The target is a DUF192 domain-containing protein from an unclassified member of Candidatus Hadarchaeia, and the binder is a nanobody. Residues are numbered sequentially along each chain.

Target sequence: MRLVNLTTGKLLASEVELADTFWRRFRGLMLRGKFQQGKALLFKFPKPGRRSVHMWFVRFSIDLVYLDSSFRVVELRAQLKPWRFYRPRATVSYLIELPAGTISRVRVEVGHEISLEGKR

Starting nanobody: QVQLQESGGGLVQAGGSLRLSCAVSGSISSLNILGWYRQAPGKQREFVASILSRGITEYRDSVKGRFTISRDNAKNTVYLQMNSLKPEDTAVYYCNALKAVDGHVGDTDLYWGQGTQVTVSS

A model of the two together, with the target as the first chain:
């Protein structure tokens, strides 16, 4: 599976992990040793809501891309560091967690349309 | 509502030890993550140590091997044992706690204590 920015044509990630169960969302990136470029963790929420991210026990910086139900970017946070907390303003249906620097490298902006493509 | 109260700070000579305590009012069982931060004058607040409800710990590199975090759920208390103290450990130490019922992503409540001063003289 891949995540592609349809608005710009650029690849966000070539290897996408789904956090589509309570346990997968609960754990997220906590206690992982690394999160390499080209990877993504995609959260699908059962209900739209504001989805804060805490970085306790997350050992690396990440980028956050918040999406509405149409897979459109509604909020971004770049370079969220370990042991920090982020509370978004938007109500979202999805969250993409990416290695730090991905938003800048592929120029993700609010309003861009994202697509989940391909097979695993 | 969770309240955190630190104690055990003070003045100590380099090489000495102190034990900080953080009393939790309310239910400690609802707190997923407990920890300690510190802030020296003119510096940003920095992570020191944290402990998950299941006992997994993480430390700032500069304190590994010298500091030990622990929790006593029966006493609603978090401890920070600080050994081999150095002048650069001088700071106000803050207890903190997270109530993160949905884990890494979801609703998170973040609580801070008022802080306790630790001063390490050379």
């Amino acid at each position: 599976m891949r995540l592609v920015n349809l608005t710009t044509g650029k690849l966000l990630a070539s290897e996408v992990e789904l956090a589509d169960t309570f346990w997968r969302r609960f754990r997220g990136l906590m206690l992982r040793g690394k999160f390499q470029q080209g990877k993504a963790l995609l959260f699908k929420f059962p209900k739209p809501g504001r989805r804060s991210v805490h970085m306790w026990f997350v050992r690396f910086s990440i980028d956050l891309v918040y999406l509405d139900s149409s897979f459109r970017v509604v909020e971004l946070r770049a370079q969220l560091k370990p042991w920090r907390f982020y509370r978004p303003r938007a109500t979202v249906s999805y969250l993409i967690e990416l290695p730090a620097g991905t938003i800048s490298r592929v120029r993700v902006e609010v309003g861009h349309e994202i697509s989940l493509e391909g097979k695993r | 509502q969770v309240q955190l109260q630190e104690s055990g700070g003070g003045l100590v000579q380099a090489g000495g030890s102190l034990r900080l305590s953080c009393a939790v009012s309310g239910s400690i069982s609802s707190l997923n993550i407990l920890g300690w931060y510190r802030q020296a004058p003119g510096k940003q607040r920095e992570f020191v140590a944290s402990i998950l409800s299941r006992g997994i710990t993480e430390y700032r590199d500069s304190v590994k091997g010298r500091f030990t975090i622990s929790r006593d759920n029966a006493k609603n208390t978090v401890y920070l044992q600080m050994n081999s103290l150095k002048p650069e450990d001088t700071a106000v130490y803050y207890c903190n706690a997270l109530k993160a019922v949905d884990g890494h992503v979801g609703d998170t409540d973040l609580y801070w204590g008022q802080g306790t001063q630790v001063t390490v003289s050379s």

Every structure described here is a computed model, and every verdict on binding is inferred from such models; nothing has been measured.

## Step 1: N32F/T57S

What happens when N32 in CDR1 becomes phenylalanine while T57 in CDR2 becomes serine? In the starting design, N32 only grazes the target's F26, and T57 makes a similarly light contact with the target's F57.

The pair is predicted to be neutral, so the starting design remains the incumbent. F32 now packs against F26 and M30 of the target, while S57 keeps the same light touch on F57. The binder's G103 also gains a backbone H-bond to H54. The new aromatic contact is plausible chemistry, but it brings no predicted gain.

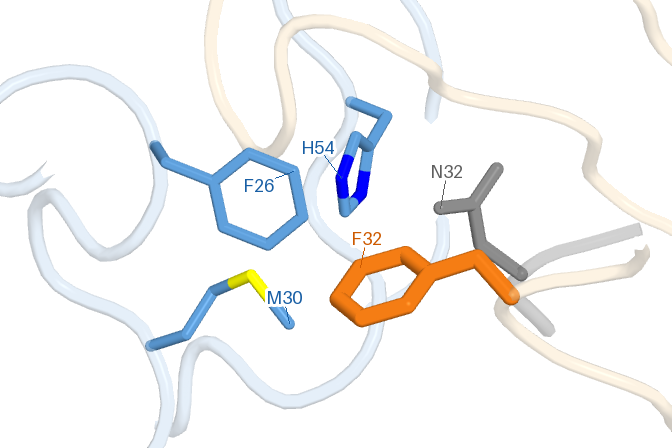
Close-up of N32F, with the old side chain in gray, the new one in orange and target residues F26, M30 and H54 in blue. In every panel, a dashed line is a polar contact in that particular model; the text counts only contacts that most of the models share.

## Step 2: L52D/A100F

L52 in CDR2 packs on the target's F57, and A100 in CDR3 lies lightly against F26 and H54. Can the binder take an acid at the first position and a large aromatic ring at the second?

Together, these mutations are predicted to destabilize the complex strongly, and neither is kept. The model gives no reliable placement for the variant, so its new contacts can't be read. A charged aspartate is probably a poor replacement for leucine beside an aromatic ring, but the pairing leaves the share of A100F unknown.

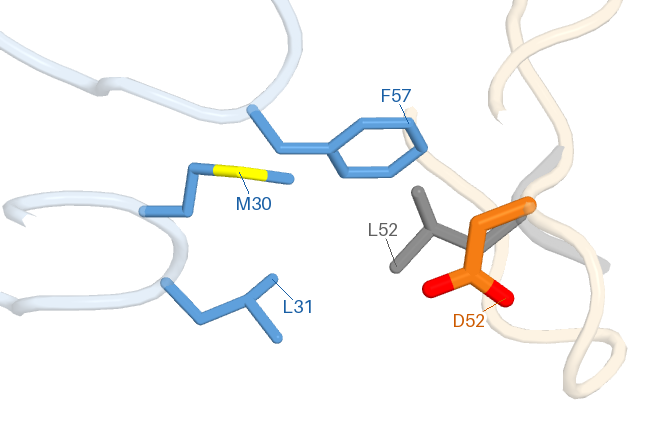
Close-up of L52D, with the variant laid onto the earlier design's pose and target residues M30, L31 and F57 shown.

## Step 3: D102E

Does it matter how long the acidic side chain is at position 102 in CDR3? D102 sits at the margin of the interface, lightly touching F22, R25 and F26 of the target. The mutation to glutamate keeps the negative charge and adds length.

The longer acid is predicted to stabilize the complex, and D102E is carried forward in the new incumbent. E102 keeps the three light contacts and adds another with the target's R51. Since this is the only mutation, the gain belongs to it; the likely reason is that the longer side chain brings its negative charge nearer to a positive arginine.

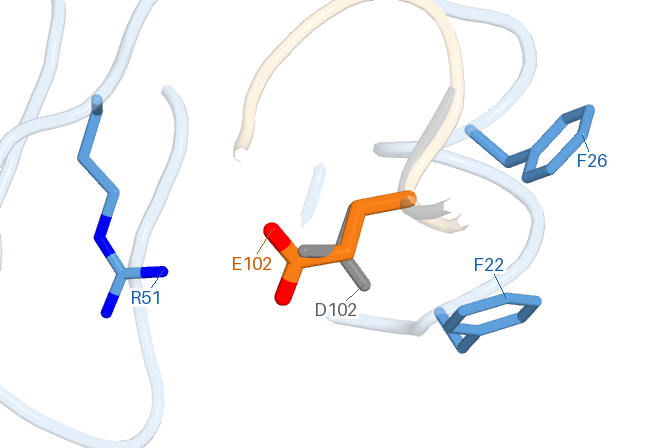
Close-up of D102E, with target residues F22, F26 and R51 shown.

## Step 4: S50P/A100L

S50 in CDR2 packs on F57 and W83 of the target, while A100 in CDR3 still rests lightly on F26 and H54. What if S50 becomes proline and A100 becomes leucine?

The combination is predicted to be highly deleterious, and the incumbent stands. Yet P50 still packs on F57 and W83, and L100 packs more fully on F26 and H54. Elsewhere, Q44 gains an H-bond to R84 and E102 a salt bridge with R51, while the Y37 side chain loses its H-bond to the backbone of W83 and T108 loses a backbone H-bond to R87. This mixed balance doesn't explain so large a drop, nor does it show which mutation is responsible.

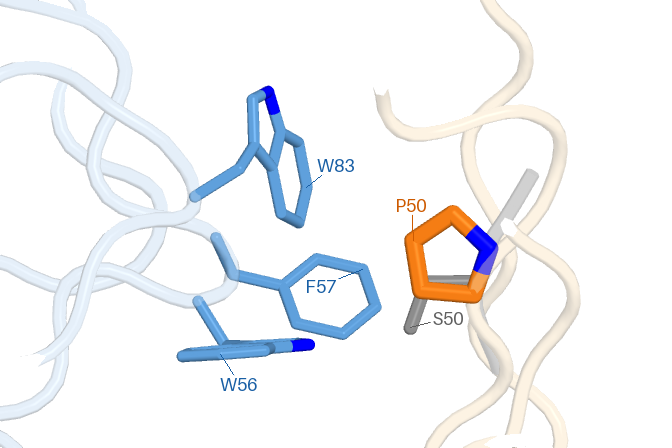
Close-up of S50P, with target residues W56, F57 and W83 shown.

## Step 5: H104Y

How much depends on H104, a CDR3 residue with many contacts? Its backbone pairs with the backbones of the target's F26 and H54. Its side chain packs on G28, M30, F43 and E97, and forms H-bonds to E97 and to the backbone of H54. The mutation replaces it with tyrosine.

Surprisingly little, it seems: H104Y is predicted to be neutral and is not adopted. The pose shifts, leaving Y104 with only a light contact to R51. V105 loses its packing on F43, F45 and V53, but N32, I33 and A100 all gain packing on F26. The new contacts may offset the lost ones.

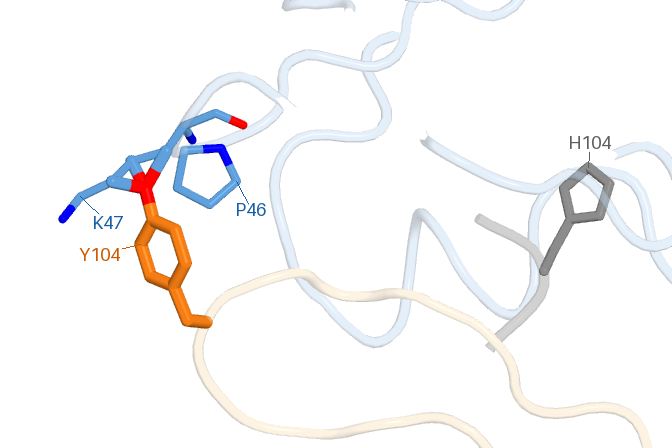
Close-up of H104Y, with the old binder laid onto the new pose and target residues P46 and K47 shown.

## Step 6: K99R/G103D

Two more CDR3 positions change here: K99, which has no steady contact with the target, becomes arginine, and G103, whose backbone H-bonds to H54, becomes aspartate. Does this pair improve on the incumbent?

Yes: it is predicted to be beneficial, and both mutations are carried forward alongside D102E. The pose shifts again. R99 lightly touches F26, and the backbone of D103 now H-bonds to R51. N32 and I33 pack on F26, and A100 packs on F22. In exchange, Y37 loses its H-bond to W56, and H104 loses its backbone pairing with F26 and its packing on G28. The contacts don't settle the cause, and the two mutations can't be separated.

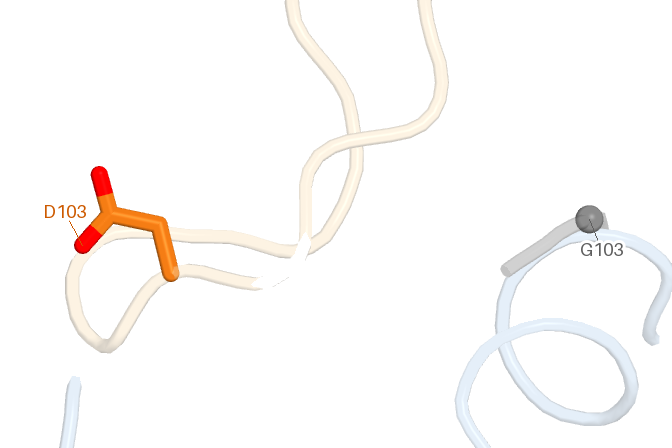
Close-up of G103D, with the old binder laid onto the new pose and no target residue close enough to be drawn.

## Step 7: T108I/L110F

Would larger hydrophobic side chains help near the end of CDR3? T108 packs on F26, H54 and F85 of the target, and L110 packs on W56 and F85. The mutations are to isoleucine and phenylalanine.

This pair is predicted to destabilize the complex, so the incumbent is unchanged. I108 keeps F26 and H54 but loses F85; F110 keeps both of its partners and adds H54. L52 also gains packing on M30, while D103 loses its backbone H-bond to R51. More hydrophobic surface is evidently not enough by itself, though the contacts don't reveal which mutation does the harm.

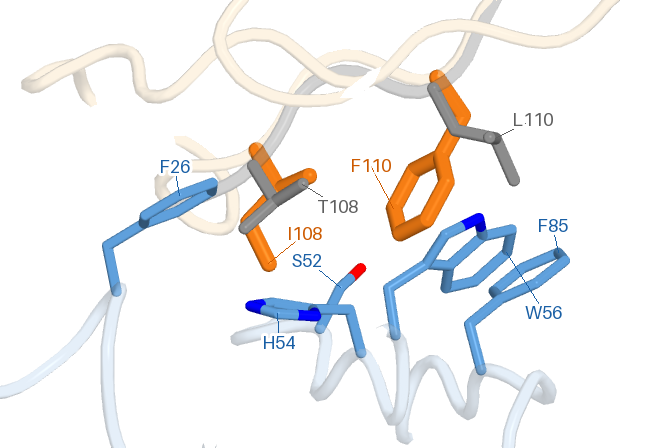
Close-up of T108I/L110F, with target residues F26, S52, H54, W56 and F85 shown.

## Step 8: T57S/H104T

In the incumbent's shifted pose, H104 in CDR3 packs on the target's K47, and T57 in CDR2 still lightly touches F57. Does trimming them to threonine and serine, respectively, make a difference?

None of note: the pair is predicted to be neutral and is not carried forward. T104 still packs on K47, and S57 still grazes F57. D103 loses its backbone H-bond to R51, and T108 its packing on H54. The likely reason for the flat result is that both mutated positions keep their own modest contacts.

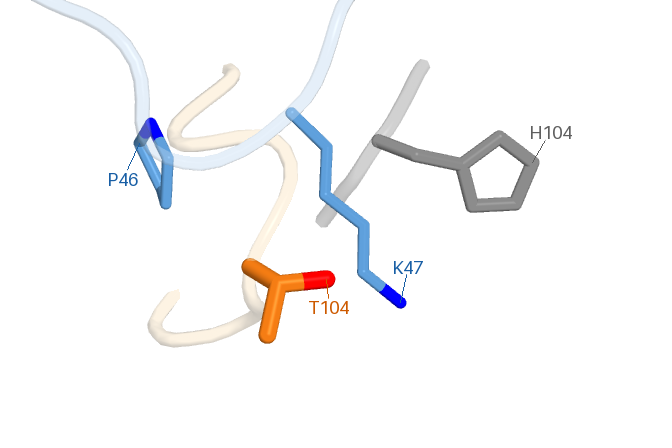
Close-up of H104T, with the old binder laid onto the new pose and target residues P46 and K47 shown.

## Step 9: N32W

N32 in CDR1 now packs on the target's F26. Could a tryptophan, the largest aromatic side chain, make more of this spot?

The mutation is predicted to be strongly deleterious, and N32 stays. W32 does pack on both W23 and F26, and L52 and L98 gain contacts with M30 and F85. But A100 loses W23, T108 loses F26, and D103 loses its backbone H-bond to R51. The probable cause is bulk: the large ring gains its own contacts while neighboring CDR3 residues lose theirs.

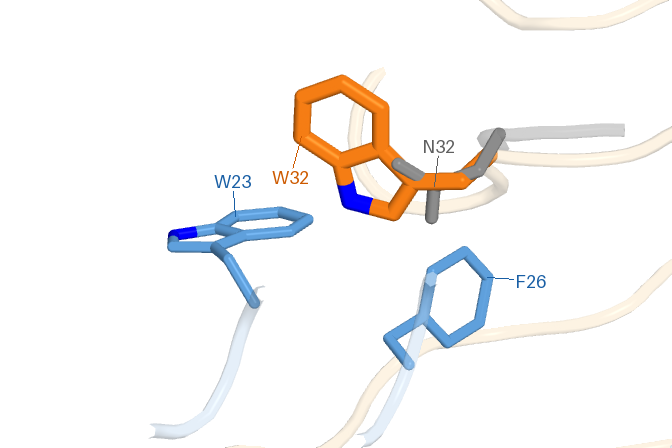
Close-up of N32W, with target residues W23 and F26 shown.

## Step 10: V105T

What does a little polarity do at position 105 in CDR3? V105 lies lightly against three target arginines, R50, R51 and R87, and the mutation swaps it for threonine, which is similar in size.

V105T is predicted to be neutral, leaving the incumbent in place. The backbone of T105 forms an H-bond to R51, while D103 loses its own. D107 also loses its salt bridge with R25, and T108 its packing on H54. A side chain with such light contacts probably has little influence, especially when its size hardly changes.

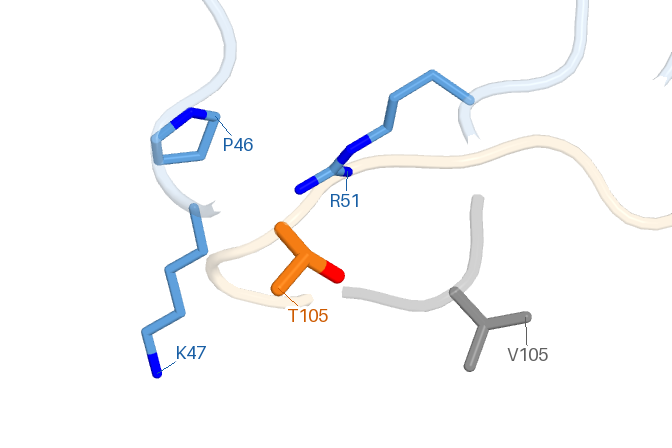
Close-up of V105T, with the old binder laid onto the new pose and target residues P46, K47 and R51 shown.

## Step 11: E58V

E58 in CDR2 packs on F57 and W83 of the target and forms a salt bridge with R59. Can valine, which is smaller and uncharged, take its place?

The complex is predicted to be strongly destabilized, so E58 is retained. The variant has no dependable modeled placement, and its contacts can't be compared. Because E58V is tested alone, the loss is its own. The likely reason is that valine cannot supply the negative charge that pairs with R59.

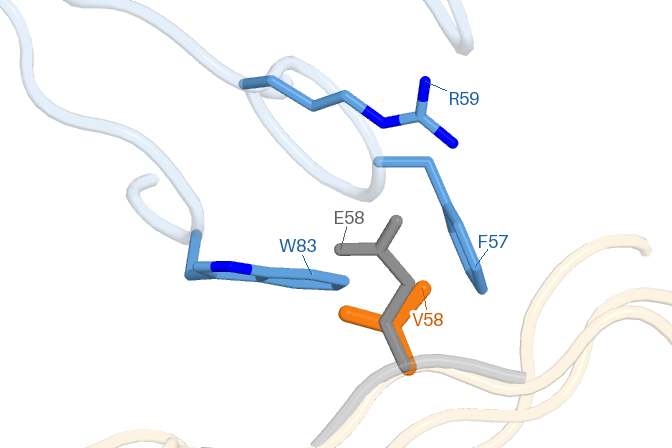
Close-up of E58V, with the variant laid onto the earlier design's pose and target residues F57, R59 and W83 shown.

## Step 12: D107M/T108F

Is charge or greasy surface the better choice in this stretch of CDR3? D107 packs on the target's R25 and forms salt bridges with R25 and R51. Beside it, T108 packs on F26, H54 and F85. The mutations make them methionine and phenylalanine.

Here the hydrophobic pair is predicted to be beneficial, and both mutations join the incumbent. M107 packs on R25, F43, F45 and V53; F108 packs on F26, S52, V53 and H54. Y37 regains its H-bond to W56, though D103 loses its backbone H-bond to R51. The likely reason is that nonpolar side chains suit the F43, F45 and V53 patch well enough to outweigh the lost salt bridges. The credit is shared, since neither mutation is tested alone.

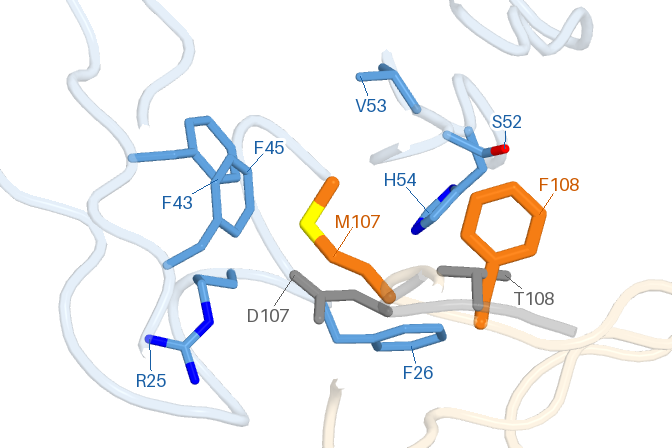
Close-up of D107M/T108F, with target residues R25, F26, F43, F45, S52, V53 and H54 shown.

## Step 13: S50N/V105P

What if S50, packed on F57 and W83, becomes asparagine, and V105, lightly touching R50 and R51, becomes proline? The first lies in CDR2, the second in CDR3.

The two together are predicted to be severely deleterious, and neither is kept. N50 holds on to F57 and W83, the backbone of P105 H-bonds to R51, and N96 gains an H-bond to W56. Against that, I33 loses M30 and M107 loses V53. These small losses hardly account for the size of the drop, and its source remains unresolved.

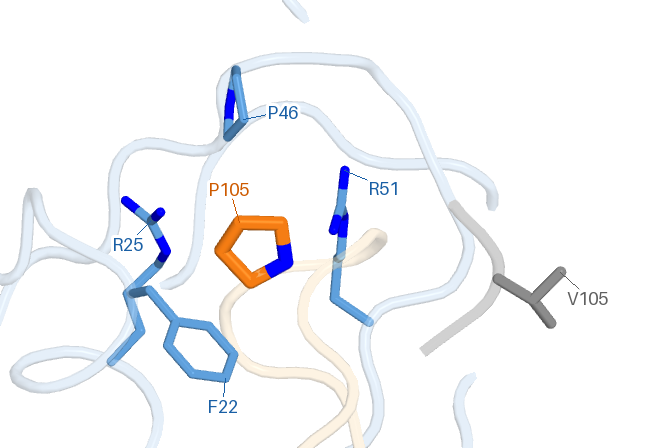
Close-up of V105P, with the old binder laid onto the new pose and target residues F22, R25, P46 and R51 shown.

## Step 14: T57I/F108Y

Does a hydroxyl group improve the aromatic ring at position 108? F108 in CDR3 packs on F26, S52, V53 and H54, and the mutation makes it tyrosine. At the same time T57, still just touching F57 from CDR2, becomes isoleucine.

The pair is predicted to destabilize the complex, and the incumbent holds. Y108 keeps all four packing partners, and its side chain adds an H-bond to the backbone of V53. I57 touches F57 as lightly as before, and L52 gains packing on L31. Nothing in these contacts explains the decline; a gained H-bond evidently doesn't guarantee a better prediction.

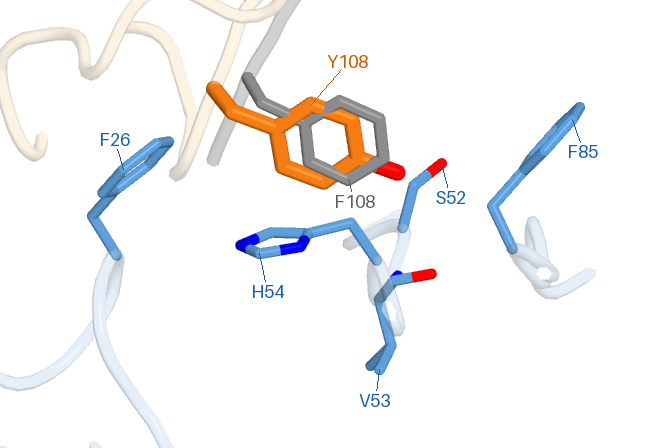
Close-up of F108Y, with target residues F26, S52, V53, H54 and F85 shown.

## Step 15: R54N/L110Y

R54 in CDR2 has no steady contact with the target, whereas L110 in CDR3 packs on W56 and F85. How does the binder fare with asparagine and tyrosine in their places?

It is predicted to fare worse, and both mutations are dropped. Y110 keeps F85 but loses W56, while N54 still has no steady contact. L52 packs on L31, N96 H-bonds to W56, and D103 regains its backbone H-bond to R51. The lost packing on W56 may contribute, but R54N can't be excluded as a cause.

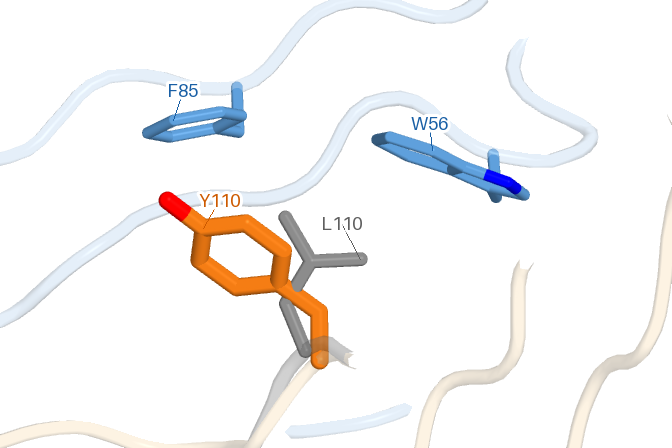
Close-up of L110Y, with target residues W56 and F85 shown.

## The final design

Which design is the overall best? It is the incumbent from step 12, which carries D102E, K99R, G103D, D107M and T108F. It is predicted to be far more stable in complex with the target than the starting design.

Final nanobody: QVQLQESGGGLVQAGGSLRLSCAVSGSISSLNILGWYRQAPGKQREFVASILSRGITEYRDSVKGRFTISRDNAKNTVYLQMNSLKPEDTAVYYCNALRAVEDHVGMFDLYWGQGTQVTVSS

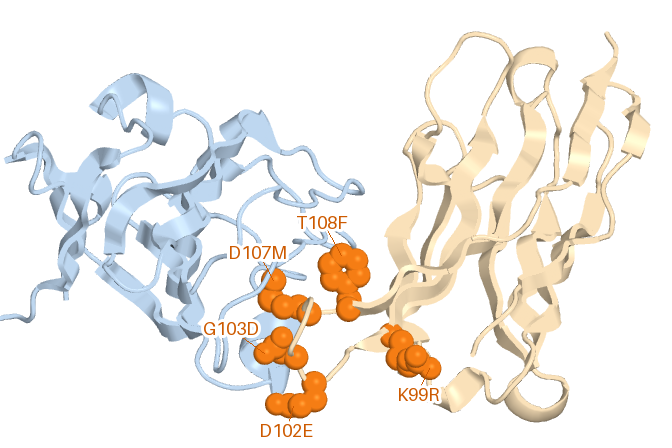
The whole final complex, with the target in pale blue, the binder in pale orange and the side chains that differ from the start as orange spheres.

## What this target wants from a binder

Which positions carry the interface, and what do they need? The predictions most clearly favor an acid at E58, facing the target's R59, and a glutamate at 102, near R51; both rest on single mutations. They also favor nonpolar side chains at 107 and 108, against F43, F45, V53 and F26, though that evidence comes from a pair.

Where should bulk be limited? N32 tolerates phenylalanine in the early pose, paired with T57S, but tryptophan is strongly disfavored in the later one. L110 looks best left as leucine: phenylalanine and tyrosine both appear in weaker pairs. S50, against F57 and W83, and A100, near F22, W23 and F26, are safest left small, since every replacement tried belongs to a strongly disfavored pair. The same caution applies to putting an acid at L52, beside F57.

Where is there freedom? H104 accepts tyrosine alone and threonine in a pair, and V105 accepts threonine, but proline at 105 appears in a failing pair. T57S is neutral in both of its pairs. Arginine at 99 and aspartate at 103 are favored only as a pair. Y37, F47 and W112 contact W56 or W83 in the final model but are never mutated, so keeping them is prudent rather than proven.

The broader lesson is to match hydrophobic surface to the target's aromatic patches and acids to its arginines, without assuming that each added contact improves predicted binding.